Side-chain replacements in a minibinder against a HicB family protein

The binder covers the edge and one face of a β-sheet, an acidic loop and part of a neighbouring helix on its target, a HicB family protein from Alphaproteobacteria. The second strand of this 78-residue minibinder pairs with the sheet edge, its third helix lies across the sheet, and side chains from both its strands reach the target helix. All structures and binding effects here are computed, not measured.

Target sequence: MTTSLEYMGCTGSVEFSAEDGVFHGRLLAIRDLVTYEADDRHGLTAAFREAVDDYLALVGEDTQRPHDGATSNDAADTS

Starting binder: SINIYFHAMSVEEIIRMIARMPGAEELARRLRERVRGFRNMSLEEKKRALEEMARDIRRFFRELFGPRFKRFQMTVRL

Folding the sequences together gives this model.
């Protein structure tokens, strides 16, 4: 099974905590912490996508596109 | 179902919000302990501490809302 999720150019981890009975993960390769959790694997994918959408909106709001700042920021959408 | 989102909050804002909730005083104290020295942590250490914080907060809300609690998300700008 896949050990990562991909959506809108973001990658996220997939882990399961047997102690808590929850799936969880975080966005990878970014400075900020974005974490998401859900009770089942399908819910985790939905939570991941919501977290990505929220994060891209957040950084888009804070980012005044500097020249050559963001090298690949294409379809940025609010799904 | 109940989904809870901590969107773009600082560590201090999260703890302050938790500390205002009835019955959350012990949680707030534990969270403050987890982030003691946070400013001096490496980036990876900060993320690890925040993930542990998120887990503690999720457990609190899971006890509070029971089976209706489904999702928890937390975003912290670093």
């Amino acid at each position: 099974m896949t050990t990562s999720l991909e959506y809108m150019g973001c990658t996220g981890s997939v882990e399961f905590s047997a102690e808590d009975g929850v799936f969880h993960g975080r966005l990878l390769a970014i400075r900020d912490l974005v974490t998401y959790e859900a009770d089942d694997r399908h819910g985790l994918t939905a939570a991941f996508r919501e977290a990505v959408d929220d994060y891209l909106a957040l950084v888009g709001e804070d980012t005044q596109r500097p020249h050559d700042g963001a090298t690949s920021n294409d379809a940025a959408d609010t799904s | 179902s109940i989904n809870i989102y901590f969107h773009a909050m600082s560590v201090e804002e999260i703890i302050r919000m938790i500390a205002r909730m009835p019955g959350a005083e012990e949680l707030a104290r534990r969270l403050r302990e987890r982030v003691r020295g946070f400013r001096n942590m490496s980036l990876e250490e900060k993320k690890r501490a925040l993930e542990e914080m998120a887990r503690d907060i999720r457990r609190f809300f899971r006890e509070l809302f029971g089976p209706r609690f489904k999702r928890f998300q937390m975003t912290v700008r670093l």

Each variant is built on the best design so far and compared with it. Replacements carry forward only where stated.

Variant 1. The binder takes valine in place of Leu50, a third-helix residue resting on target Leu33. Think of this as a predicted downgrade to binding. The smaller valine still meets target Leu33, so the contacts do not explain the loss.

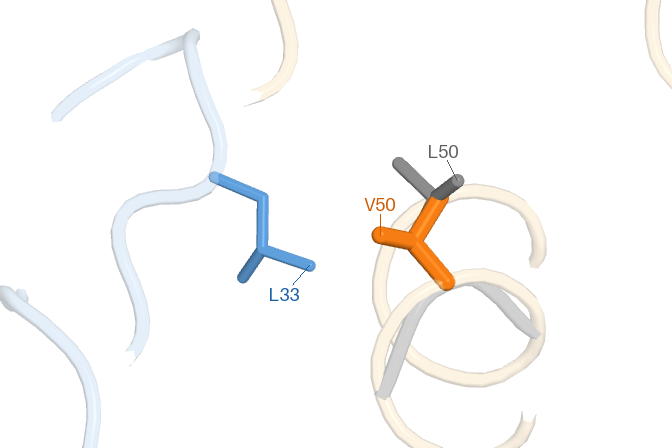
Valine in place of Leu50 beside target Leu33, with the old side chain gray, the new one orange and target residues blue. Throughout, dashed lines are the polar contacts of just the one model drawn; the discussion ignores those that don't recur across predictions.

Variant 2. Methionine goes in place of Ala54, isoleucine in place of Val76 and threonine in place of Leu78. The alanine grazes target Thr35 and Glu37, the valine pairs with the backbone of target Leu33, and the terminal leucine lies against target Asp32. With these introduced, predicted affinity falls. Methionine and isoleucine add packing, but threonine no longer nestles against target Asp32 and the binder shifts, which may outweigh those gains.

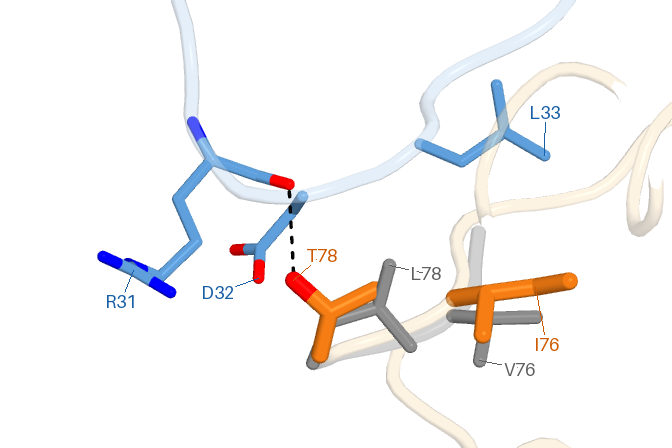
Threonine in place of Leu78 and isoleucine in place of Val76, with target Arg31, Asp32 and Leu33.

Variant 3. The third helix receives methionine in place of Leu50, methionine in place of Arg58 and histidine in place of Arg59. The leucine touches target Leu33, while the arginines between them form salt bridges to target Glu19, Asp20 and Glu37. This variant is predicted to bind far more weakly than the best design so far. Those bridges vanish, and binder Met50 hardly reaches target Leu33. Removing both positive charges from beside an acidic patch probably contributes.

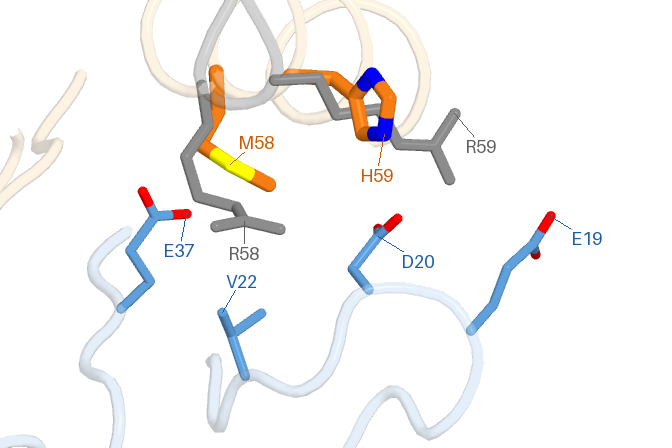
Methionine in place of Arg58 and histidine in place of Arg59, with target Glu19, Asp20, Val22 and Glu37.

Variant 4. The binder is changed by valine in place of Leu50, lysine in place of Arg55 and glutamate in place of Phe72. The old residues respectively touch target Leu33, skim target Asp20 and Glu37, and pair with the backbone of target Glu37. No net effect on binding is predicted. Binder Glu72 still bonds to target Glu37 through its backbone, perhaps making their like charges tolerable. Why the valine's earlier cost disappears is unclear.

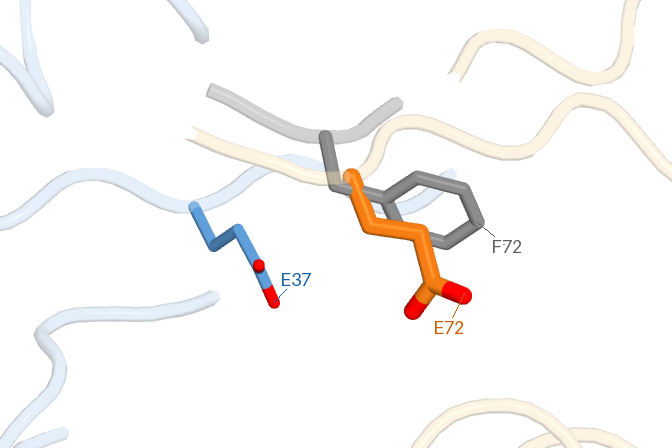
Glutamate in place of Phe72, with target Glu37.

Variant 5. The third helix takes valine in place of Leu43, isoleucine in place of Leu50 and lysine in place of Glu51, positions that meet target Arg31, Leu33 and Arg26 respectively. These replacements likely make a looser binder, by the computed comparison. Lysine hydrogen-bonds to target His24, but the salt bridge to target Arg26 is gone, and valine scarcely reaches target Arg31. Reversing the charge beside an arginine is one plausible cause.

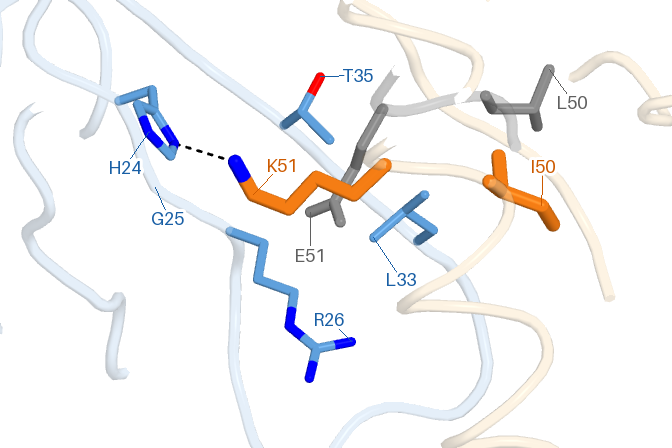
Lysine in place of Glu51 and isoleucine in place of Leu50, with target His24, Arg26 and Leu33.

Variant 6. Threonine goes in place of Leu43, asparagine in place of Arg58 and glutamine in place of Lys70. The leucine rests on target Arg31, the arginine bridges to target Asp20 and Glu37, and the loop lysine brushes target Glu37 through Asp39. Think of this set as neutral for predicted binding. Asparagine hydrogen-bonds to target Glu37, possibly offsetting the lost bridges, while the other new residues make only glancing contact.

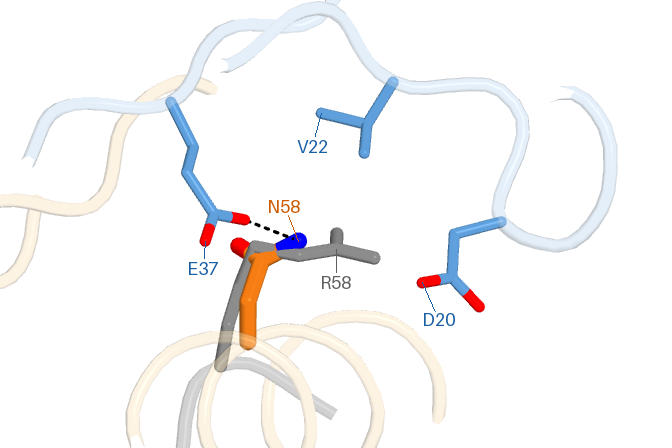
Asparagine in place of Arg58, with target Asp20, Val22 and Glu37.

Variant 7. The binder takes tyrosine in place of His7, isoleucine in place of Gln73 and glutamine in place of Leu78, which sit against target Asp54, Ala51 and Asp32 respectively. With these introduced, computed affinity falls sharply. Tyrosine meets target Leu58 and isoleucine stays on target Ala51, but the binder shifts and its terminus loses the backbone bonds to target Arg31 and Asp32. Releasing that anchor may be costly.

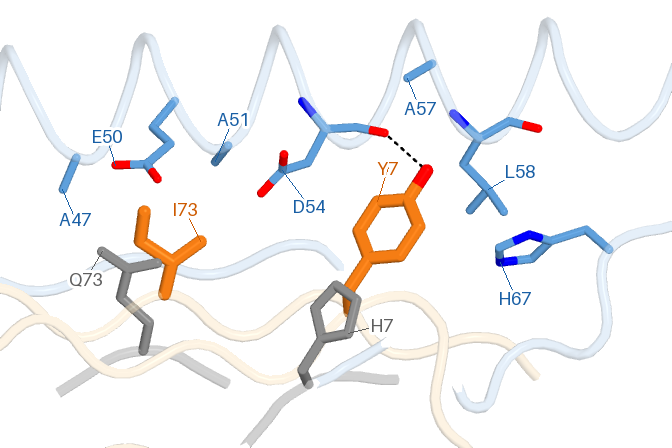
Isoleucine in place of Gln73 and tyrosine in place of His7, with target Ala51, Asp54 and Leu58.

Variant 8. Leucine goes in place of Phe69, a binder loop residue that only grazes target Asp39. This variant is predicted to bind about as strongly as the best design so far. Leucine makes the same faint contact, suggesting that neither side chain contributes much to the interface.

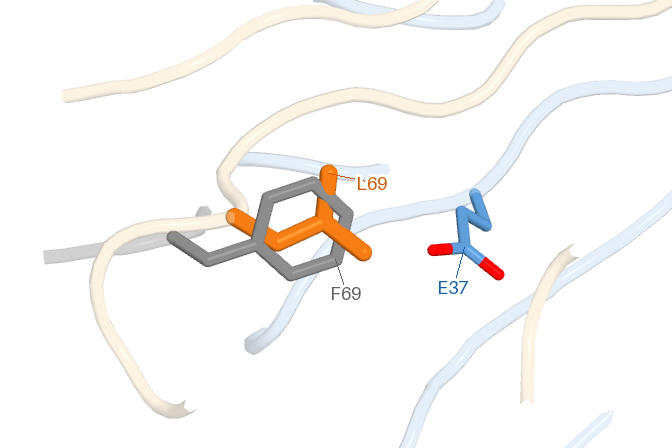
Leucine in place of Phe69, with target Glu37.

Variant 9. The binder is changed by phenylalanine in place of Ala8, leucine in place of Arg71 and glutamate in place of Thr75. The alanine touches target Leu58, the arginine forms a salt bridge with target Glu50, and the threonine rests on target Val34. Severe impairment of binding is predicted. Phenylalanine and glutamate keep the packing partners, but the bridge is lost and glutamate sits near target Asp54. Less attraction and more repulsion along the acidic helix may act together.

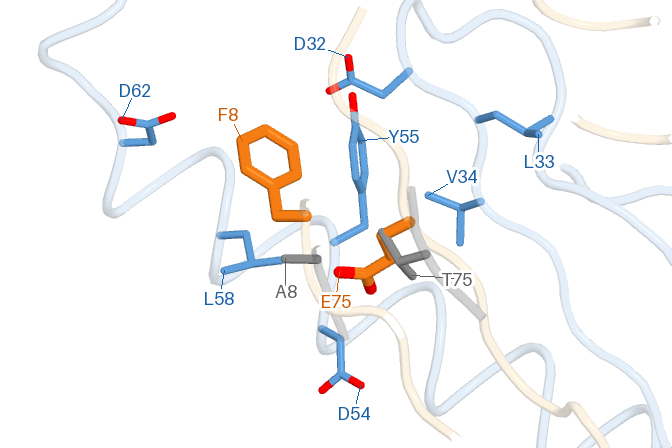
Glutamate in place of Thr75 and phenylalanine in place of Ala8, with target Val34, Asp54 and Leu58.

Variant 10. Glutamine goes in place of Ala54, glutamate in place of Phe72 and alanine in place of Leu78. The first two positions adjoin target Glu37, and the leucine lies on target Asp32. The expected result is a much looser binder. Glutamine gains a hydrogen bond to target Glu37, while alanine gives up packing on target Asp32 and the backbone bond to target Arg31. Since binder Glu72 is tolerated in variant 4, the terminus is again a suspect, though its effect is not isolated.

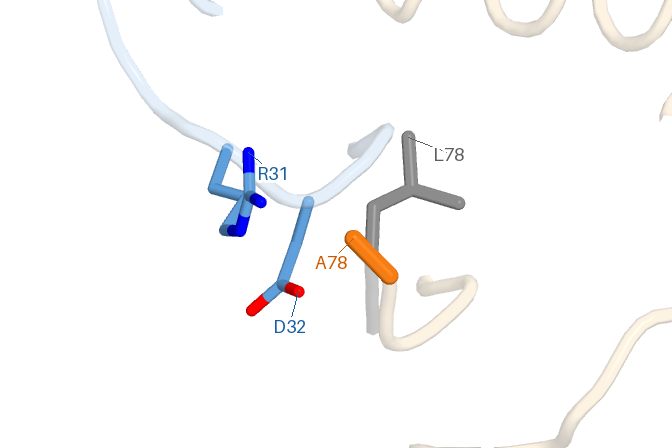
Alanine in place of Leu78, with target Arg31 and Asp32.

Variant 11. The first strand takes tyrosine in place of His7, which leans on target Asp54. Think of this as a neutral replacement for modelled binding. Tyrosine touches target Asp54 and Leu58 and hydrogen-bonds to their backbones, while binder Lys47 loses its bond to target Arg31, so the changes may cancel. Tyrosine alone does not account for variant 7.

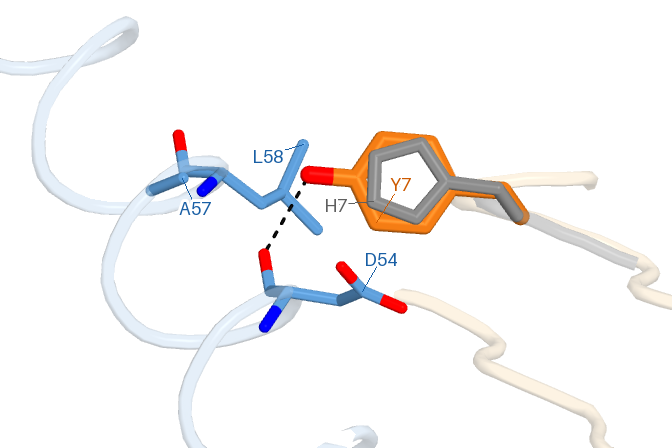
Tyrosine in place of His7, with target Asp54, Ala57 and Leu58.

Variant 12. The binder takes threonine in place of Ile4, histidine in place of Ala54 and alanine in place of Arg68. The isoleucine and arginine have no lasting target contact, and the original alanine just reaches target Thr35 and Glu37. With these introduced, predicted affinity rises, and all three carry forward. Histidine hydrogen-bonds to both of those target residues, its ring spanning the gap from helix to sheet. It is the likeliest contributor, as the other new residues remain off the interface, but it is not tested alone.

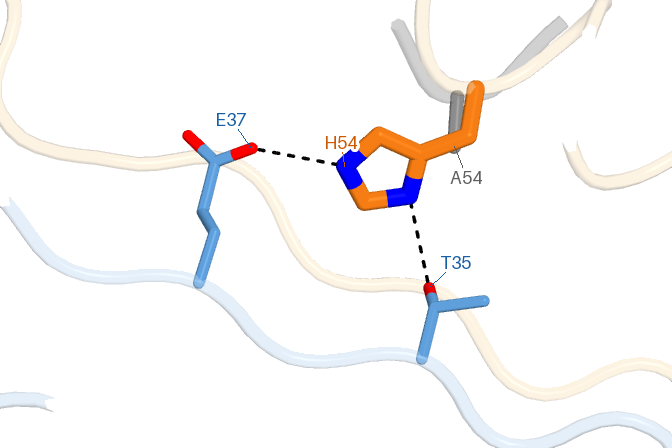
Histidine in place of Ala54, with target Thr35 and Glu37.

Variant 13. Histidine goes in place of Arg58, alanine in place of Gln73 and glutamine in place of Met74. The old residues respectively bridge to target Asp20 and Glu37, skim the target helix, and pair with the backbone of target Thr35. This variant is predicted to bind far more weakly than the best design so far. Binder His58 bonds to target Glu37 while binder His54 loses that bond. Alanine touches target Tyr36, and the strand pairing survives. Lost salt bridges or the loss of the nonpolar methionine could contribute, but the contacts single out no cause.

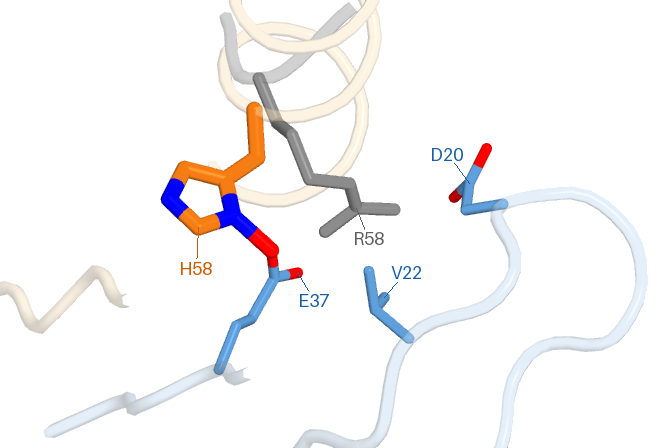
Histidine in place of Arg58, with target Asp20, Val22 and Glu37.

Variant 14. The second strand is changed by arginine in place of Gln73, which only brushes target Thr35, Ala47, Ala51 and Asp54. Enhanced binding is predicted, and the replacement is kept. Arginine lies along target Tyr36, Glu50 and Ala51 and forms a salt bridge with target Asp54. Its long stem probably fills the groove between sheet and helix while its charged tip reaches the acidic rim.

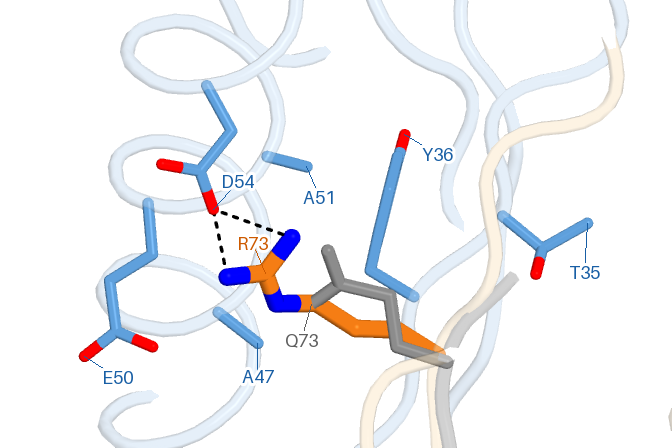
Arginine in place of Gln73, with target Tyr36, Glu50, Ala51 and Asp54.

Variant 15. Valine goes in place of Arg73, which occupies that groove and bridges to target Asp54. This is expected to make a much looser binder than the best design so far. Valine meets target Tyr36, Ala47 and Ala51 but cannot form the bridge, suggesting that nonpolar packing is no substitute for reach and charge here.

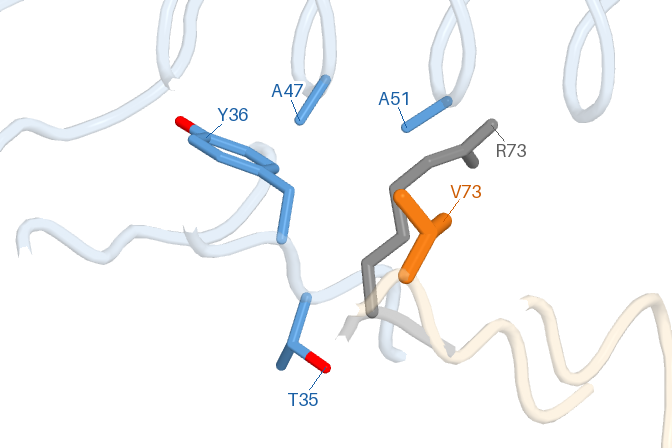
Valine in place of Arg73, with target Tyr36, Ala47 and Ala51.

Variant 16. The binder takes histidine in place of Tyr5, threonine in place of Ser10 and histidine in place of Arg58. The tyrosine touches target Asp54, the serine has no stable target contact, and the arginine now bridges to target Glu37 and Asp39. Think of this set as a predicted upgrade to binding, with all three kept. Binder His58 rests on target Asp20 and bonds to target Glu37, while binder His5 and Thr10 contribute little direct contact. Unlike in variant 13, binder His54 keeps its bond to target Glu37 and binder Arg55 gains a bridge to target Asp20, which may explain the different outcome.

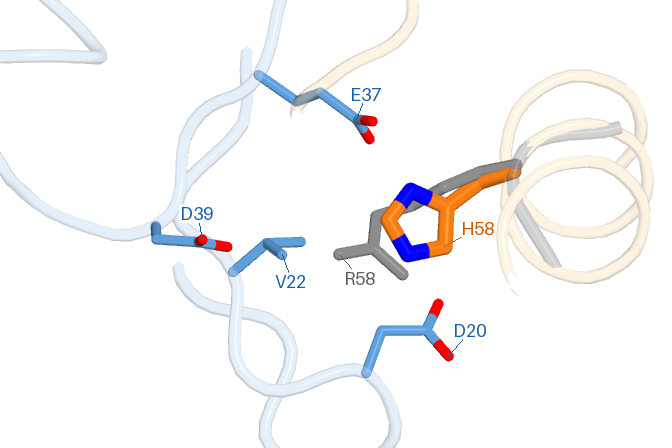
Histidine in place of Arg58, with target Asp20, Val22, Glu37 and Asp39.

The best design overall is variant 16, which is predicted to bind far better than the start. It carries the new binder residues Thr4, His5, Thr10, His54, His58, Ala68 and Arg73.

Final binder: SINTHFHAMTVEEIIRMIARMPGAEELARRLRERVRGFRNMSLEEKKRALEEMHRDIHRFFRELFGPAFKRFRMTVRL

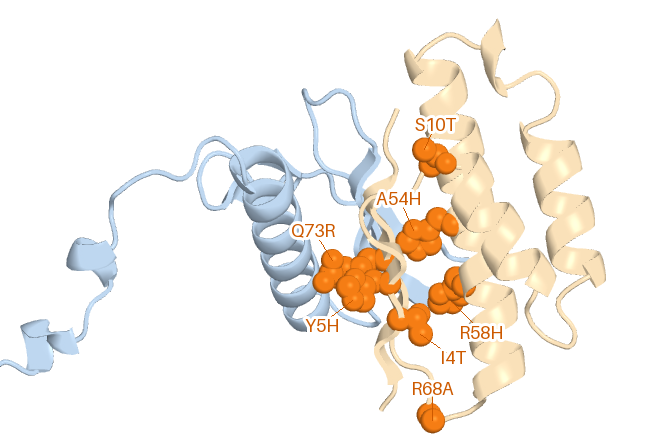
The final complex, with the target pale blue, the binder pale orange and side chains that differ from the start as orange spheres.

The predictions favor a binder strand that pairs with target Thr35 and Leu33 through binder Met74 and Val76, with a long, positive side chain at position 73 reaching target Glu50 and Asp54. Arginine there is the only gain isolated by a single replacement. On the binder helix, they favor hydrogen-bonding histidines at 54 and 58 around target Glu37, although histidine at 58 depends on the accompanying residues. Binder Arg55 and Arg59 supply positive charge to the acidic loop, while binder Leu50 covers target Leu33 and binder Leu78 holds the terminus against target Asp32.

The predictions disfavor valine at binder position 73 and, as a lone replacement, at 50. Evidence from combined replacements also argues against replacing binder Leu78, removing the charges at 58 and 59 together, or placing lysine at 51 or glutamate at 75 beside a like charge on the target.